Tuning an antibody against a DUF3168 protein from Nitratireductor

The starting design is an antibody Fv whose heavy chain (HC) and light chain (LC) sit against strands and loops of the target, a DUF3168 domain-containing protein. The structures and binding effects described here all come from computation, not from experiments.

Target: MLDAAFELQKAVFGALAADVALTGALGGAKLYDLAPARTAYPYVMFGPASAHDWSTDTEEGSEHFFTVNVWSNGKGRREALQLMDRIDTVLKGSSLPVAGHQLVNLRREGSEIRFDEDLIAYHGLMRFRAVIEPV

Starting design: VH: DVQLQESGPSLVKPSQTLSLTCSVTGDSIARGGWSWIRKFPGNRLEYMGYVDYKGKTNYNPSLKSRISITRDTSKNQYYLDLNSVTTEDTATYYCANRQGNYWGQGTLVTVSA VL: DIVLTQSPATLSVTPGNSVSLSCRASQSVGRSLHWYQQKSHESPRLLIKYPEYLQSGIPSRFSGSGSGTDFTLSINSVETEDFGMYFCQQRKNGQTTFGGGTKLEIK

Numbering runs sequentially along each chain, and residues without an HC or LC label belong to the target. LC Y50 and LC Y53, in CDR-L2, lie against W54, V104 and V131, while LC K49 and LC R91 form salt bridges with E133. In CDR-H3, HC R98 hydrogen-bonds to the V135 backbone and HC Q99 rests on Q102. Each variant is compared with the working design, the best so far.

1. What does LC Y50S do? Result: It is predicted to impair binding and is set aside. The tyrosine packs against W54, G61, V104, V131 and E133, hydrogen-bonding to E133 and the G61 backbone. With serine, no reliable pose emerges. Its hydroxyl probably cannot reach those partners, and the ring's surface is gone.

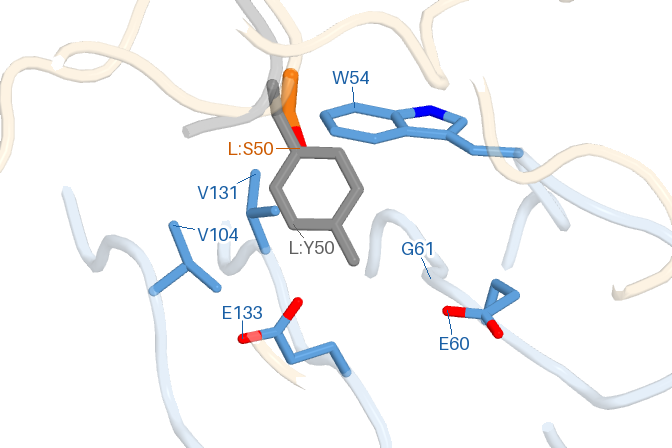
LC Y50S near W54, G61, V104 and E133, with the old side chain gray, the new one orange and target residues blue. The close-ups each come from a single predicted structure, whose polar contacts are dashed; a bond that most other predictions lack is treated as absent in the text.

2. How do HC Q99I and LC G30S fare? Result: The pair is predicted to improve binding and becomes the working design. Isoleucine keeps the Q102 contact and adds packing against E133 and V135. In CDR-L1, serine grazes W54, where glycine had no steady contact. Either mutation could be responsible.

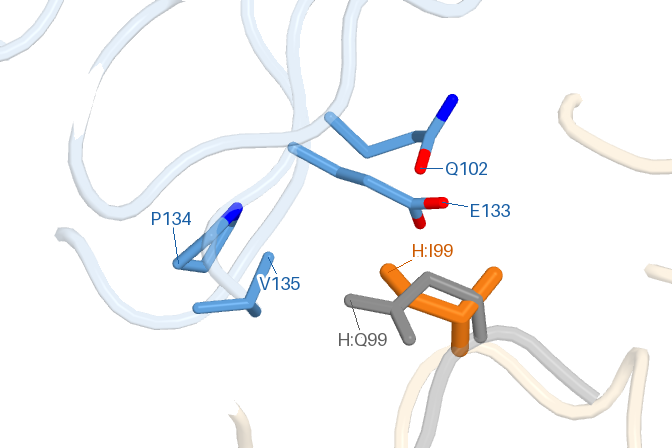
HC Q99I beside Q102, E133 and V135.

3. What about HC R98K, LC P51A and LC Y53F? Result: Together they are predicted to be advantageous, and all are kept. Lysine gives up arginine's bonds to E59 and V135, only brushing P134 and V135. Phenylalanine loses the hydrogen bond to R129 but stays against V104, N105 and V131, a largely nonpolar patch. LC position 51 makes no steady contact either way. These contacts do not explain the gain.

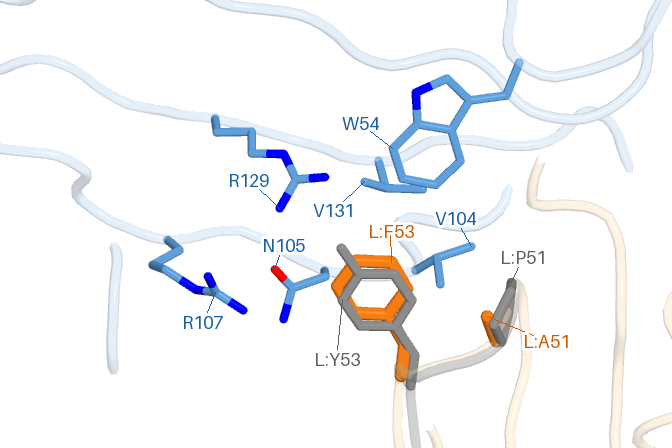
LC Y53F and LC P51A, with V104, N105, R129 and V131.

4. What happens with LC F53H and LC R91H? Result: Binding is predicted to be severely impaired, so both are dropped. The variant has no dependable pose. Histidine is more polar than the phenylalanine covering V104 and V131. It is also shorter than arginine and mostly uncharged, so it is unlikely to preserve the CDR-L3 salt bridge to E133.

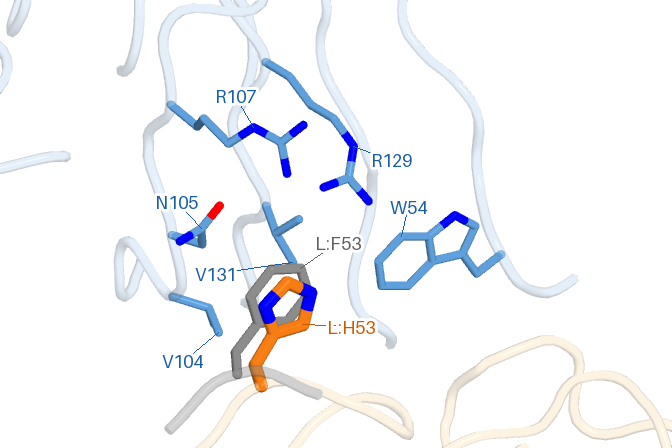
LC F53H near V104, N105 and V131.

5. Where do HC I99R and LC F53Y lead? Result: This combination is predicted to be very damaging and is discarded. The antibody cannot be placed with confidence. Since earlier designs dock with LC Y53, suspicion falls on arginine, which may be too long for isoleucine's place among Q102, E133 and V135.

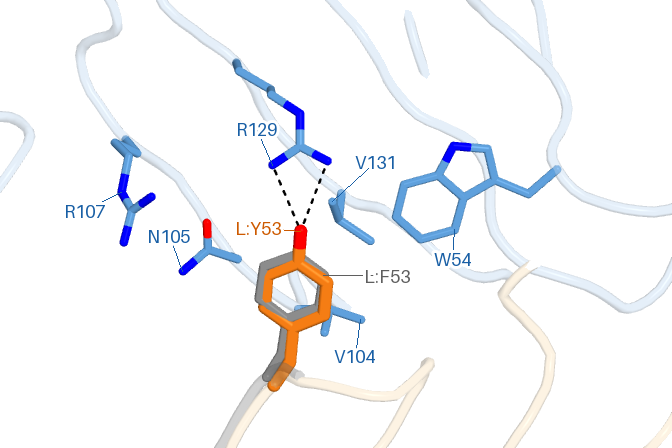
LC F53Y near V104, N105 and R129.

6. How does the interface respond to HC K98R and LC Y50H? Result: They are predicted to impair binding heavily, and neither is kept. No convincing pose remains. HC R98 was accommodated before, making histidine the likelier cause: its smaller ring probably cannot both cover W54 and V104 and reach E133 as tyrosine does.

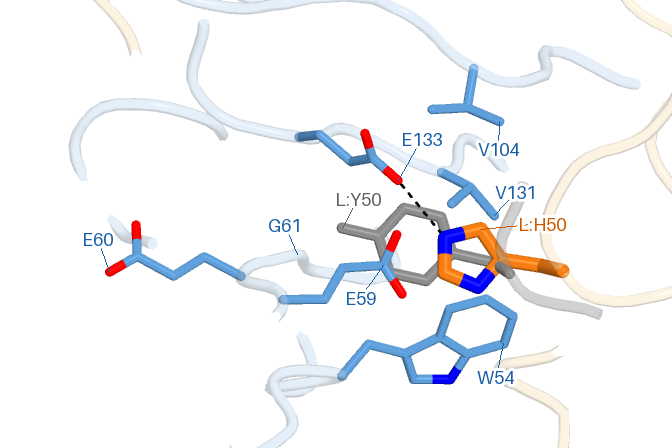
LC Y50H among W54, G61, V104 and E133.

7. What comes of LC F53M and LC N93F? Result: The prediction is for greatly impaired binding, so the working design stands. Docking again becomes uncertain. Flexible methionine replaces a flat ring on V104, N105 and V131, while phenylalanine adds nonpolar bulk where asparagine skims the polar T56, D57 and T58. Either could be costly.

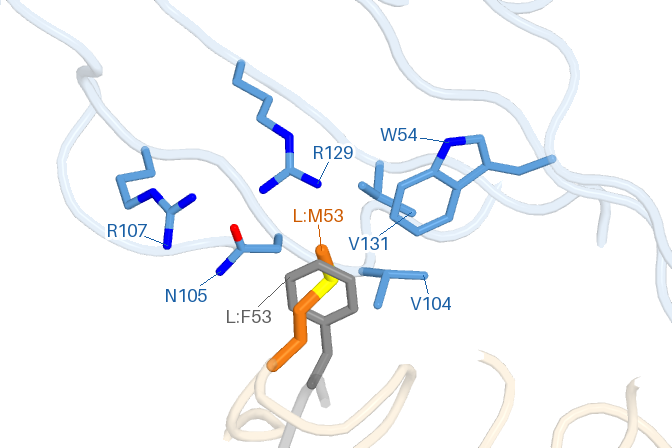
LC F53M beside V104, N105 and V131.

8. What is the effect of HC G33S and LC S32G? Result: They are predicted to improve binding and are carried forward. HC position 33, in CDR-H1, touches V135 lightly before and after. LC S32 had no steady contact in the working design, whereas glycine just meets T56, T58 and E59. The pose shifts: LC S28 hydrogen-bonds to D57, LC V29 packs against T58, and LC S30 trades its bond to the W54 backbone for packing against T56. Removing a side chain may let CDR-L1 settle closer, though neither mutation is tested alone.

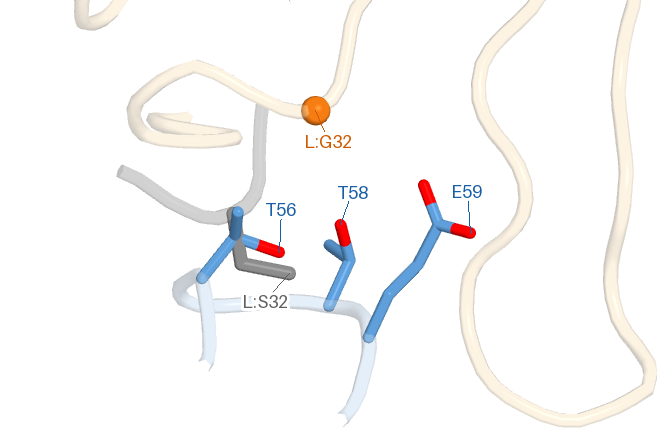
LC S32G next to T56, T58 and E59.

9. How do LC G32N and LC Y50L compare? Result: Predicted to be highly damaging, they are left behind. Leucine still touches W54 and V104 but loses tyrosine's hydrogen bonds to E59 and E133. Asparagine packs against E60, and the new CDR-L1 contacts with T56, D57 and T58 disappear, perhaps because its side chain pushes the loops apart.

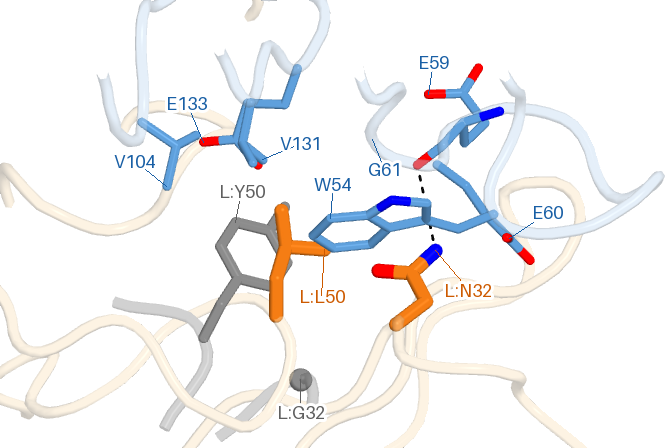
LC Y50L and LC G32N, with W54, E60, V104 and E133.

10. What follows from HC G32F and LC N93Y? Result: The pair is predicted to impair binding sharply and is rejected. The original residues only graze V135 and T58, respectively, and the variant finds no trustworthy pose. Light contact need not mean there is room for an aromatic ring.

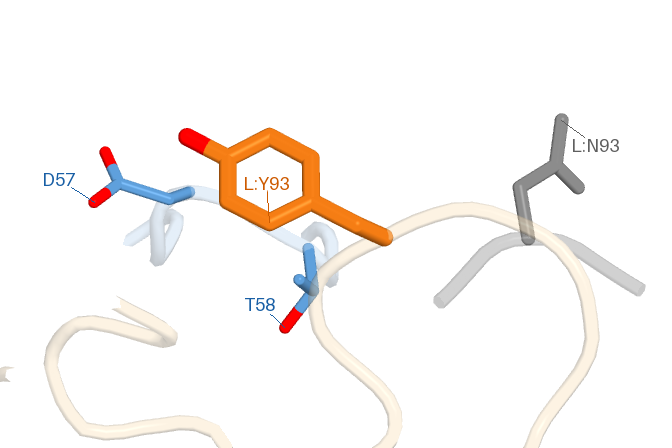
LC N93Y near D57 and T58, with the variant laid onto the earlier design's pose.

11. What about LC R31K, LC G32D and LC N93H? Result: The trio is predicted to be very damaging, and none stays. The pose is uncertain. Aspartate puts negative charge where glycine approaches E59, a plausible source of repulsion. However, lysine also removes arginine's flat guanidinium group near W54, and histidine adds bulk near T58.

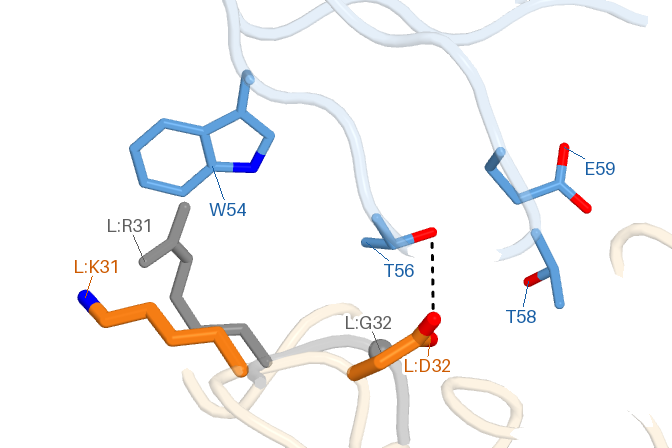
LC G32D and LC R31K, with W54, T56, T58 and E59.

12. What does the reversion HC I99Q do? Result: It is predicted to improve binding and joins the working design. Glutamine keeps the packing against Q102, E133 and V135 and adds a hydrogen bond to the P134 backbone, which isoleucine's side chain cannot make. LC Q55 also gains a bond to the V104 backbone. The second variant's gain may therefore have come from LC G30S, or the preference may have changed with the pose.

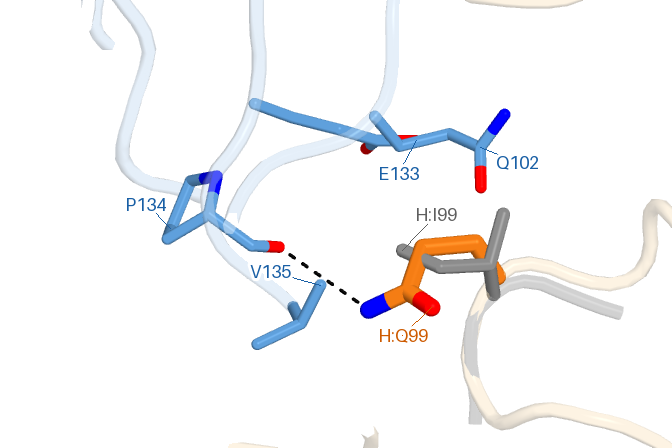
HC I99Q beside Q102, E133, P134 and V135.

13. How do LC R31L and LC Y50F perform? Result: They are predicted to impair binding greatly and are not adopted. Leucine still lies against W54. Phenylalanine retains most of tyrosine's packing but cannot hydrogen-bond to E59 or E133, and CDR-L1 loses its hold on T56, D57 and T58. The missing hydroxyl is a likely cause, though leucine may contribute.

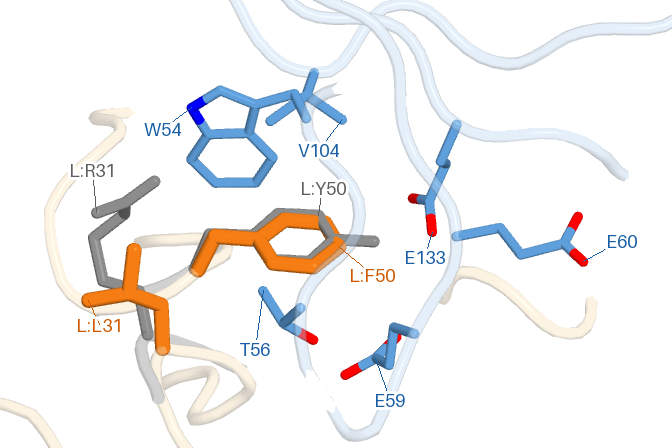
LC Y50F and LC R31L, with W54, E59, V104 and E133.

14. What happens with HC R31K and LC K49L? Result: Both are kept, as the pair is predicted to be advantageous. HC position 31 remains in faint contact with V135. At LC framework position 49, leucine forfeits the E133 salt bridge but still packs against V104. HC Q99 moves from P134 and V135 to hydrogen-bond with E133 and the L103 backbone. Leucine may suit the valine better while freeing E133 for glutamine, but its effect is not isolated.

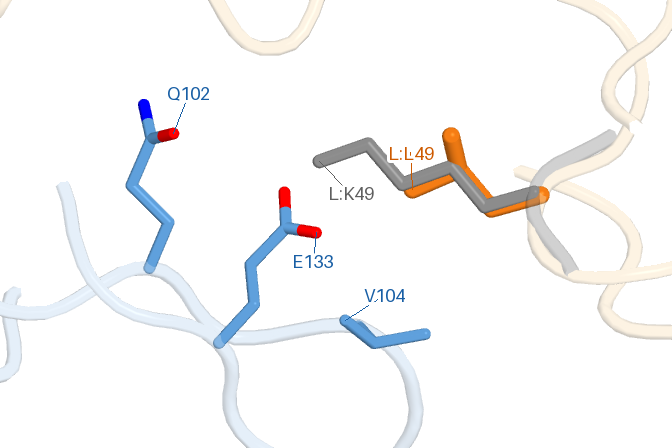
LC K49L near Q102, V104 and E133.

This variant is the best overall, with a confidently modelled interface and much better predicted binding than the start. It carries HC R31K, G33S and R98K, plus LC G30S, S32G, K49L, P51A and Y53F.

Final design: VH: DVQLQESGPSLVKPSQTLSLTCSVTGDSIAKGSWSWIRKFPGNRLEYMGYVDYKGKTNYNPSLKSRISITRDTSKNQYYLDLNSVTTEDTATYYCANKQGNYWGQGTLVTVSA VL: DIVLTQSPATLSVTPGNSVSLSCRASQSVSRGLHWYQQKSHESPRLLILYAEFLQSGIPSRFSGSGSGTDFTLSINSVETEDFGMYFCQQRKNGQTTFGGGTKLEIK

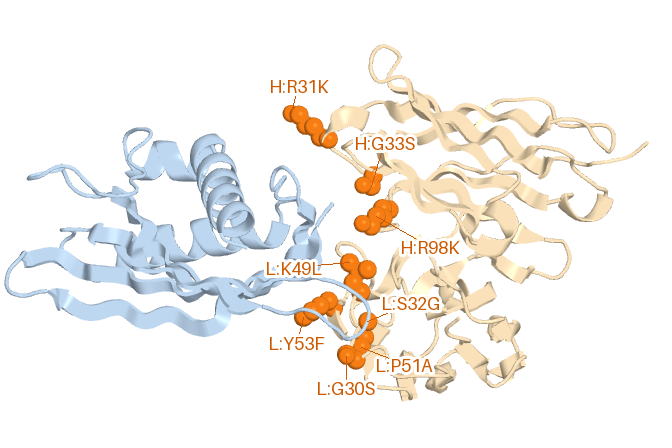
The final complex, with the target pale blue, the binder pale orange and side chains that differ from the start as orange spheres.

So what does this target want? The predictions favor tyrosine at LC 50, with its ring against W54 and V104 and its hydroxyl serving E59 and E133. Every variant replacing it fares worse. Around it, they favor leucine at LC 49 and phenylalanine at LC 53 over V104, arginine at LC 31 against W54, and arginine at LC 91 pairing with both glutamates. Small residues at LC 28, 30 and 32 appear to suit the T56–E59 loop. On the heavy chain, glutamine at HC 99 and serine at HC 33 supply hydrogen bonds to the target's backbone.

The predictions disfavor variants with larger or acidic residues at LC 32, rings at LC 93 or HC 32, histidine or methionine at LC 53, histidine at LC 91, or arginine at HC 99. Each of these is tested only alongside other mutations, so the individual warnings remain inferences.